Substitutions in an antibody Fv against a HicB-like antitoxin

The target is a HicB-like antitoxin domain-containing protein from the unclassified Parcubacteria group.

Target sequence: MTRNIKVNKKIKMEVETLYGTFQVILEPEPDMGGYMVTVPKRPDVISWGKTQAHARRMAKEAIECSVEGEMLITFEKEGIVTIKKQRLSLA

Starting Fv, with the heavy chain (HC) and light chain (LC) each numbered sequentially: VH: EVKLEESGGGLVQPGGSMKLSCAASGFTFSDAFMNWVRQSPEKGLEWVAEIRNKANNYAIYYAESVKERFTILRDDSKSSVYLQMNSLRAEDTGIYYCSRRLPPTRGLLTRALDVWGAGTTVTVSS VL: DIQMTQSPTSLSASVGETVTITCRTSENLSYYLTWYQQKQGKSPQVLVYNTKILADGVPSRFSGSGSGTQYSLKINSLQPEDFGTYYCQHHHNGRYTFGGGTKLEIK

Every structure, and every gain, loss or lack of change in binding, is computed rather than measured.

HC R52I+R101Q+G107S is predicted to weaken binding sharply. In the parent sequence, HC Arg52 in CDR-H2 and HC Arg101 in CDR-H3 form salt bridges with target Asp31, while the HC Gly107 backbone hydrogen-bonds to target Ser47 and Trp48. The variant cannot be placed reliably on the target. Lost charge pairing is a plausible cause, though serine may also disturb the loop.

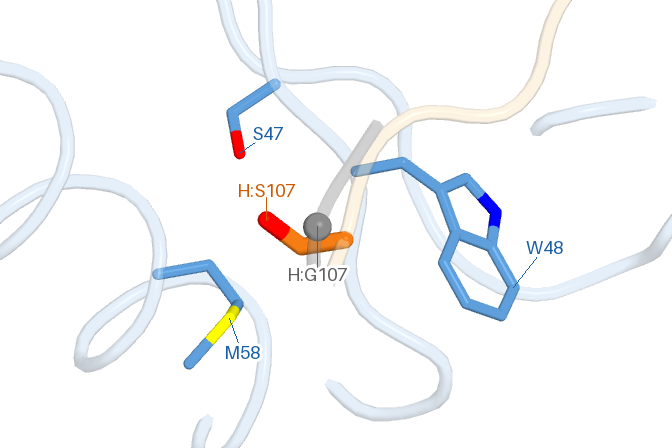
HC G107S near target Ser47, Trp48 and Met58, with the variant overlaid on the earlier pose (old side chain gray, new orange, target residues blue). Dashes in these pictures mark polar contacts in a single prediction; some don't hold up in repeat predictions, and the text doesn't count them.

LC Y31L+A55E leaves predicted binding essentially unchanged. LC Tyr31 in CDR-L1 rests against target Met36, Thr38 and Ile46, which the smaller leucine only grazes. LC position 55 makes no lasting contact as either residue. The tyrosine ring therefore seems dispensable, but the parent sequence is retained.

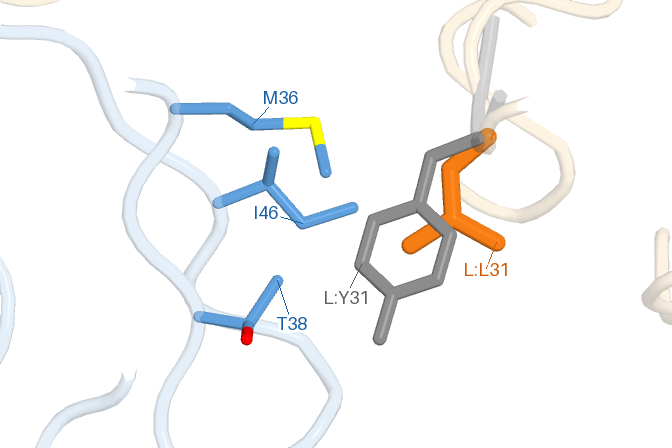
LC Y31L beside target Met36, Thr38 and Ile46.

HC P104V + LC N50F+K52L is much less likely to bind, by the model. HC Pro104 in CDR-H3 lies against target Met32 and Trp48. In CDR-L2, LC Asn50 skims target Ile46, and LC Lys52 skims target Pro43, Asp44 and Ile46. The variant's position is uncertain, so the contacts cannot show which substitution is responsible.

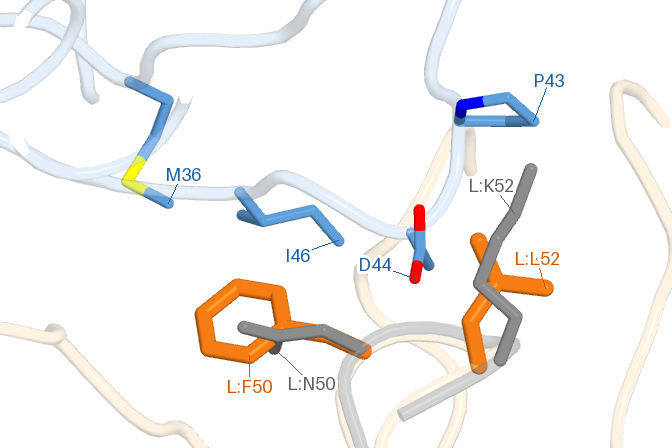
LC K52L and N50F near target Met36, Pro43, Asp44 and Ile46.

HC P104F+R111H + LC K52L is a poorer predicted binder. Besides altering the proline beside target Trp48 and the peripheral lysine, it replaces HC Arg111, the CDR-H3 salt-bridge partner of target Glu29. No dependable binding mode emerges. Histidine is shorter than arginine and mostly neutral, so losing that bridge may contribute.

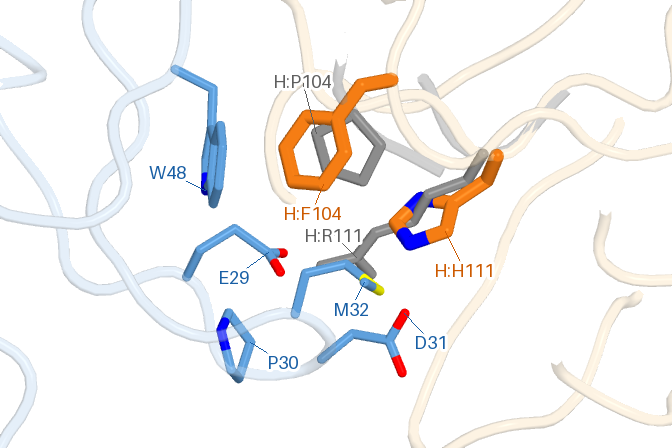
HC P104F and R111H near target Glu29, Asp31, Met32 and Trp48, overlaid on the earlier pose.

HC R111D + LC Y32I is predicted to diminish binding. Both original residues engage target Glu29, HC Arg111 through its charge and LC Tyr32 through a hydrogen bond, and the tyrosine also touches target Met36. The new arrangement is unresolved, but aspartate would be expected to repel the glutamate, and isoleucine has no hydroxyl to offer it.

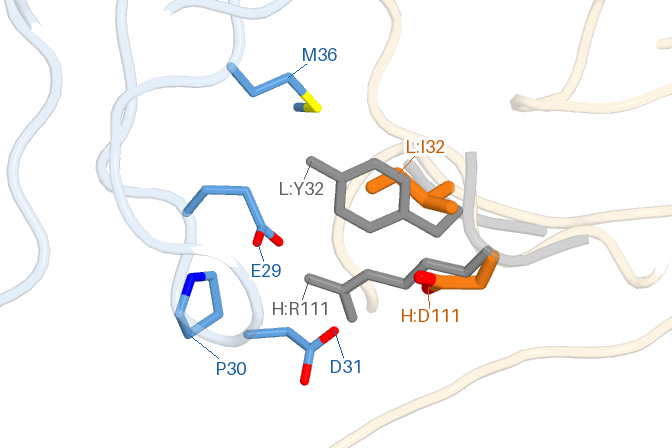
LC Y32I and HC R111D near target Glu29, Asp31 and Met36, overlaid on the earlier pose.

With HC F33Y+L109I, the model makes binding far less likely. HC Phe33 in CDR-H1 leans on target Met32, and HC Leu109 in CDR-H3 nestles against target Glu29, Met32 and Trp48. Although both substitutions are conservative, the model finds no convincing placement. An added hydroxyl or a branch closer to the backbone may fit this largely nonpolar patch poorly.

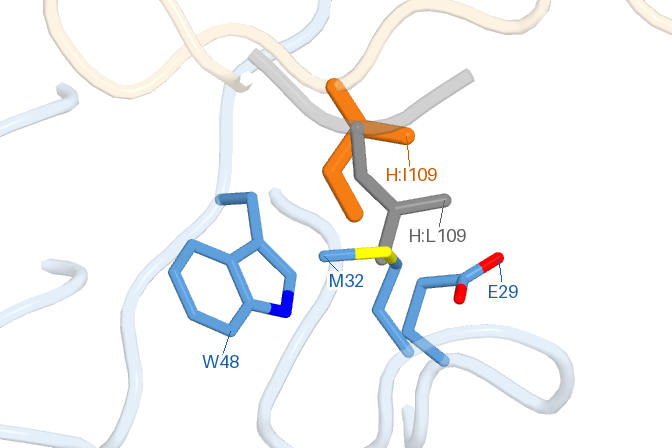
HC L109I beside target Glu29, Met32 and Trp48.

HC F33N + LC Y32F+N50L is predicted to weaken binding. It removes the ring that meets target Met32 and the hydroxyl that bonds to target Glu29, and changes a light contact with target Ile46. With the variant's orientation in doubt, these effects cannot be separated.

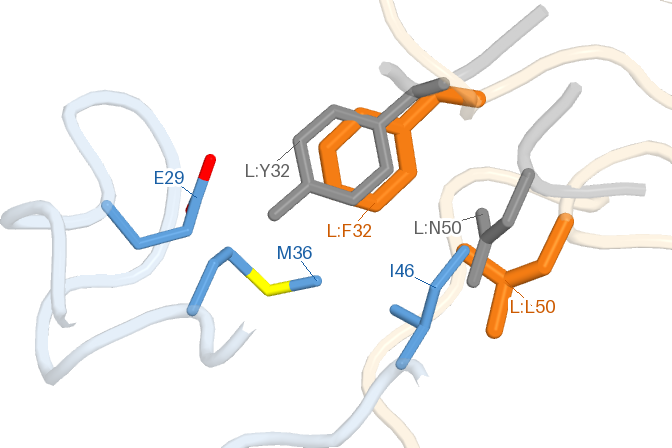
LC Y32F and N50L near target Glu29, Met36 and Ile46.

HC R52K+P104I+G107A is a far poorer predicted binder. The parent residues contact target Asp31, Met32, Ser47 and Trp48, but the variant yields no trustworthy complex. Lysine keeps the positive charge without arginine's reach or hydrogen-bonding geometry, and alanine restricts a backbone that glycine leaves flexible. Either could matter, as could the isoleucine.

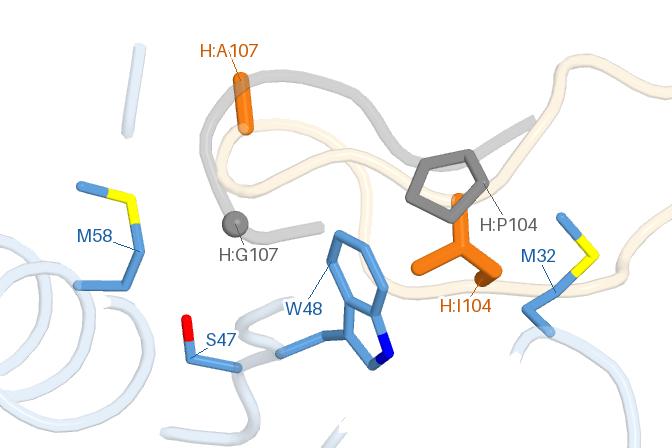
HC P104I and G107A near target Met32, Ser47, Trp48 and Met58, overlaid on the earlier pose.

HC L109G + LC L54F is predicted to diminish binding greatly, and its docking is uncertain. LC Leu54 in CDR-L2 has no persistent target contact in the parent sequence. Suspicion therefore falls more on the glycine, which strips away the side chain lying against target Glu29, Met32 and Trp48.

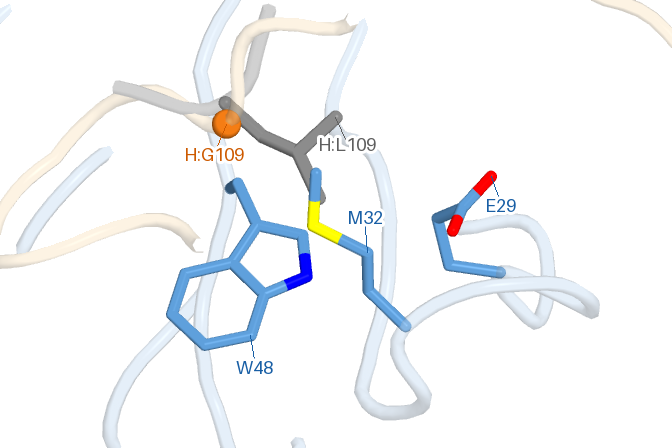
HC L109G beside target Glu29, Met32 and Trp48.

HC L102P+P104F+L109M is less likely to bind, by the model. HC Leu102 makes no regular contact, whereas HC Pro104 and Leu109 share target Met32 and Trp48. Moving a proline within CDR-H3 could reshape the loop, but the predicted complex is too uncertain to tell.

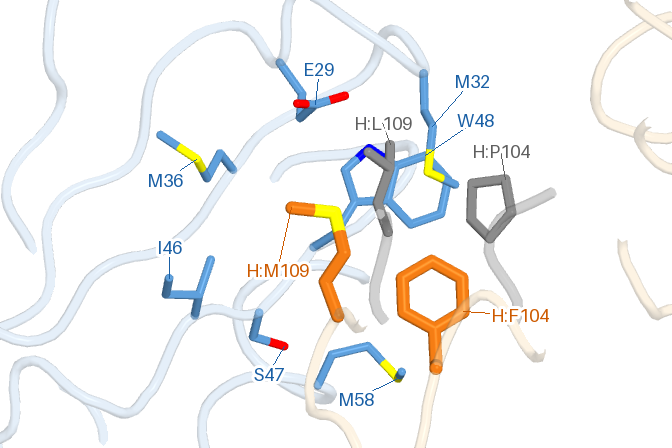
HC L109M and P104F near target Glu29, Met32, Trp48 and Met58.

HC P104L + LC Y31L is predicted to boost binding substantially, and becomes the parent sequence. Where HC Pro104 meets target Met32 and Trp48, leucine spans Trp48 and the helix residue Met58, a good match for a flexible hydrophobic side chain. LC Leu31 keeps only target Ile46 from the tyrosine's contacts.

The Fv also shifts. HC Pro103, Arg106 and Leu108 gain contacts with target Met32, Cys65 and Val45, respectively. HC Gly107 loses its backbone bond to target Trp48, HC Leu109 leaves target Met32, and LC Tyr32 leaves target Met36. Because LC Y31L was about neutral alongside A55E, HC P104L is the likelier driver, although it is not tested alone.

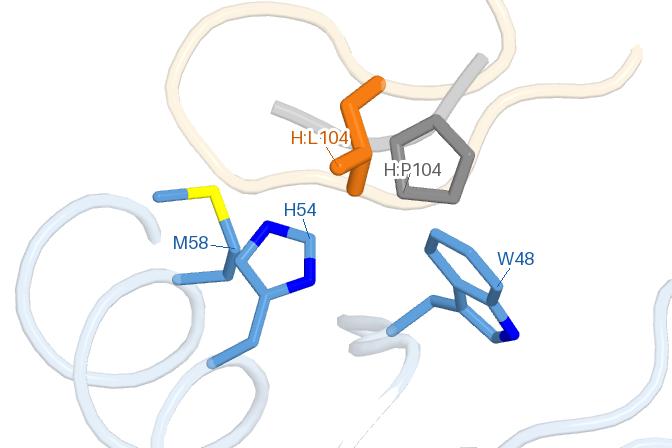
HC P104L beside target Trp48, His54 and Met58, with the old binder overlaid on the new pose.

Against this parent sequence, HC R100W+R106S+L108F is predicted to weaken binding severely. HC Arg100 brushes target Leu90, and tryptophan loses that contact. HC Arg106 lies against target Cys65, whereas the short serine only grazes that helix. HC Phe108 keeps the leucine's contacts with target Val45 and Ala62 and adds Cys65, while HC Leu109 regains target Met32. These additions apparently do not compensate for losing the long, charged side chains.

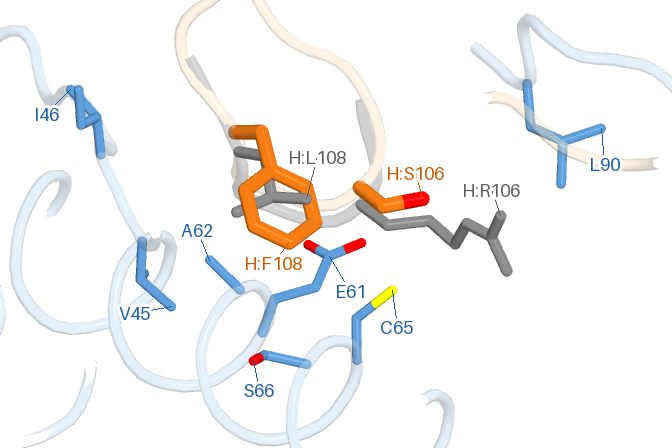
HC L108F and R106S near target Val45, Glu61, Ala62 and Cys65.

The model rates HC R52P + LC D56Y much less likely to bind and cannot settle on its placement. HC Arg52 now holds target Asp31 by both a salt bridge and a hydrogen bond to its backbone, while LC Asp56 in CDR-L2 touches target Leu88. Proline can supply neither of the arginine's interactions and may distort CDR-H2. The tyrosine's effect is unknown.

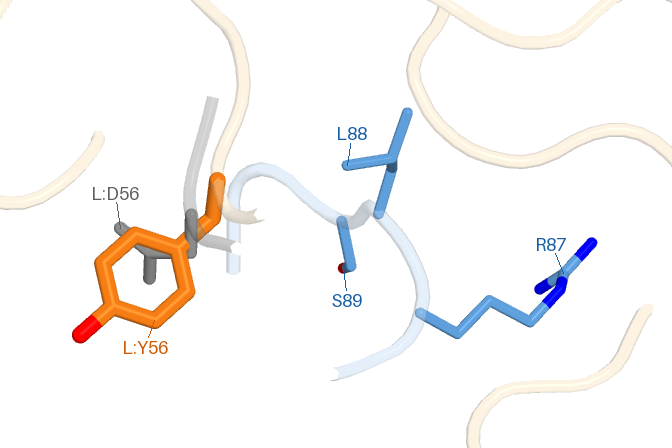
LC D56Y near target Arg87, Leu88 and Ser89.

HC G26L+L104F+L109D is a much poorer predicted binder, with no reliable orientation. HC Gly26 in CDR-H1 only brushes target Ala91, but the other sites are central. HC Leu104 bridges target Trp48 and Met58, and HC Leu109 lies along target Ile46, Ser47 and Trp48, pairing its backbone with that of Ile46. Burying an aspartate there is probably costly.

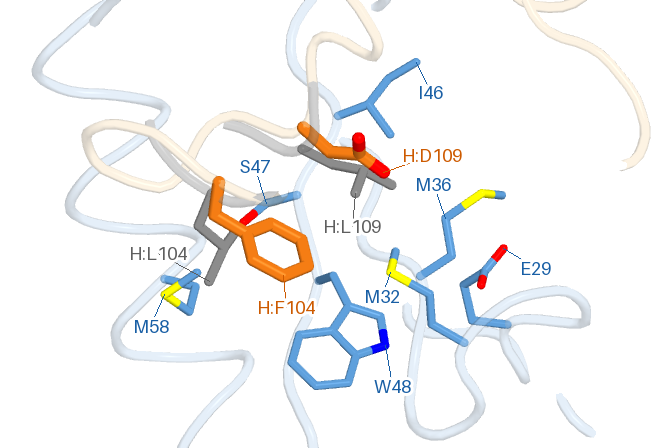
HC L109D and L104F near target Ile46, Ser47, Trp48 and Met58.

HC L102Y+R106K + LC G94A is predicted to diminish binding. Tyrosine loses the faint contact of HC Leu102 with target Leu90. HC Lys106 still meets target Cys65, and LC Ala94 in CDR-L3 grazes target Asp31 just as glycine does. These small differences do not clearly explain the decline.

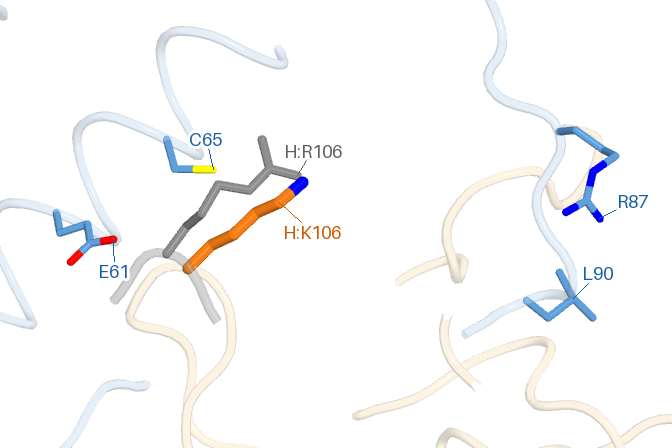
HC R106K near target Glu61, Cys65, Arg87 and Leu90.

HC G26D+G107R is far less likely to bind, by the model. HC Gly26 sits at the rim by target Ala91, while the HC Gly107 backbone hydrogen-bonds to target Ser47. The variant has no well-defined position. As with serine and alanine, a side chain at HC 107 may hinder the loop's close approach, though none of these substitutions is isolated.

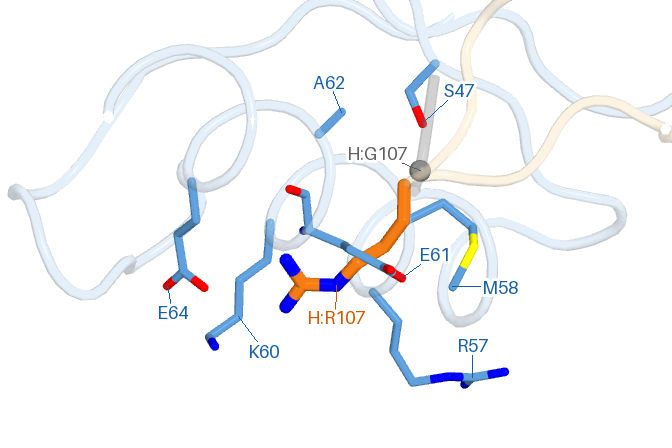
HC G107R near target Ser47, Met58, Glu61 and Ala62, overlaid on the earlier pose.

HC L104F+L109T+R111K is predicted to weaken binding markedly. The Fv shifts, and HC Phe104 contacts target Met32 and Trp48 instead of Trp48 and Met58. HC Thr109 also sits by target Met32 and Trp48, losing the leucine's backbone pairing with target Ile46. HC Lys111 keeps the salt bridge to target Glu29 and adds one to Asp31. The extra charge pairing apparently cannot make up for the altered fit of CDR-H3.

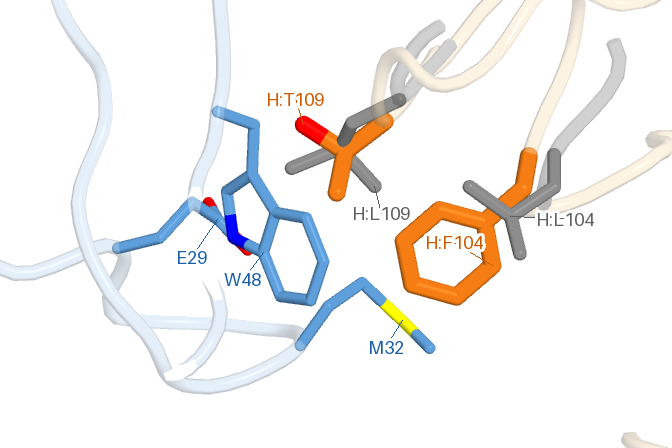
HC L109T and L104F near target Glu29, Met32 and Trp48, with the old binder overlaid on the new pose.

LC Y32V+L33F+D56I is predicted to strengthen binding, and is carried forward. Valine only grazes target Ile46, against which LC Tyr32 rests, and LC position 33 stays out of steady contact. LC Ile56 meets target Ala91, whereas the aspartate touches Leu88. Elsewhere, HC Thr110 and Asp114 gain contacts with target Leu90, and LC Gln45 with target Leu88. A closer fit around this nonpolar tail may explain the gain, but no single substitution can be credited.

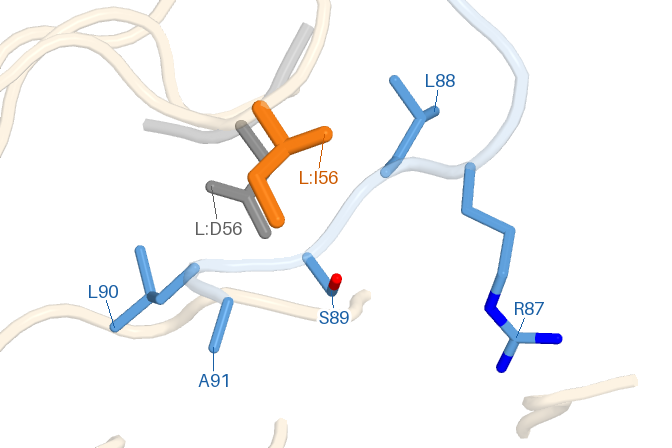
LC D56I near target Leu88, Ser89, Leu90 and Ala91.

This variant is the best overall. It carries HC P104L + LC Y31L+Y32V+L33F+D56I, has a confidently modelled interface, and is a far better predicted binder than the starting Fv.

Its sequence is: VH: EVKLEESGGGLVQPGGSMKLSCAASGFTFSDAFMNWVRQSPEKGLEWVAEIRNKANNYAIYYAESVKERFTILRDDSKSSVYLQMNSLRAEDTGIYYCSRRLPLTRGLLTRALDVWGAGTTVTVSS VL: DIQMTQSPTSLSASVGETVTITCRTSENLSLVFTWYQQKQGKSPQVLVYNTKILAIGVPSRFSGSGSGTQYSLKINSLQPEDFGTYYCQHHHNGRYTFGGGTKLEIK

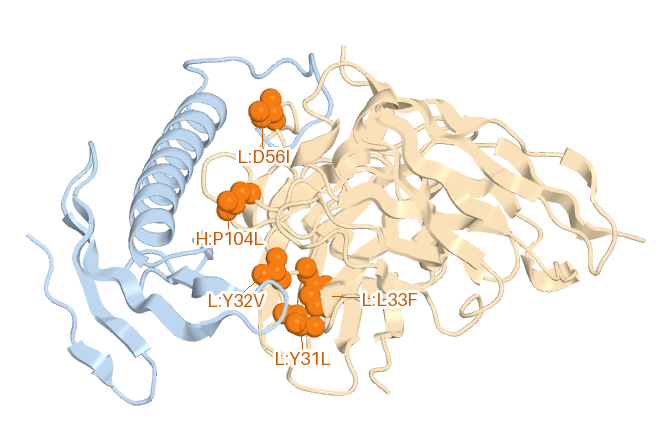
The whole final complex, with the target pale blue, the binder pale orange and side chains that differ from the start as orange spheres.

The predictions favor a binder whose CDR-H3 lies closely along target residues 45 to 48. Leucine suits HC 104, between target Trp48 and Met58, as well as HC 108, by target Val45 and Ala62, and HC 109, along target Ile46 to Trp48. Glycine at HC 107 goes with a backbone hydrogen bond to target Ser47. Around this core, the model favors arginines at HC 52 and 111 for target Asp31 and Glu29, arginine at HC 106 against target Cys65, and phenylalanine at HC 33 against target Met32.

The target's C-terminal tail offers further nonpolar surface. HC Thr105, Thr110 and Asp114 and LC Val46 and Tyr49 surround target Leu90, while LC Ile56 meets target Ala91. LC Leu54 and Ser60 reach the helix bearing target Ile73 and Glu76. The tyrosines at LC 31 and 32 appear replaceable by smaller aliphatic residues.

The predictions argue against removing those arginines, adding a side chain at HC 107, replacing HC Leu109, or putting phenylalanine or a beta-branched residue at HC 104. Because these substitutions all occur in combinations, each warning is an inference. Hydrophobicity or added contacts alone do not appear sufficient, and the model seems to favor side chains whose shape preserves the fit of the whole loop.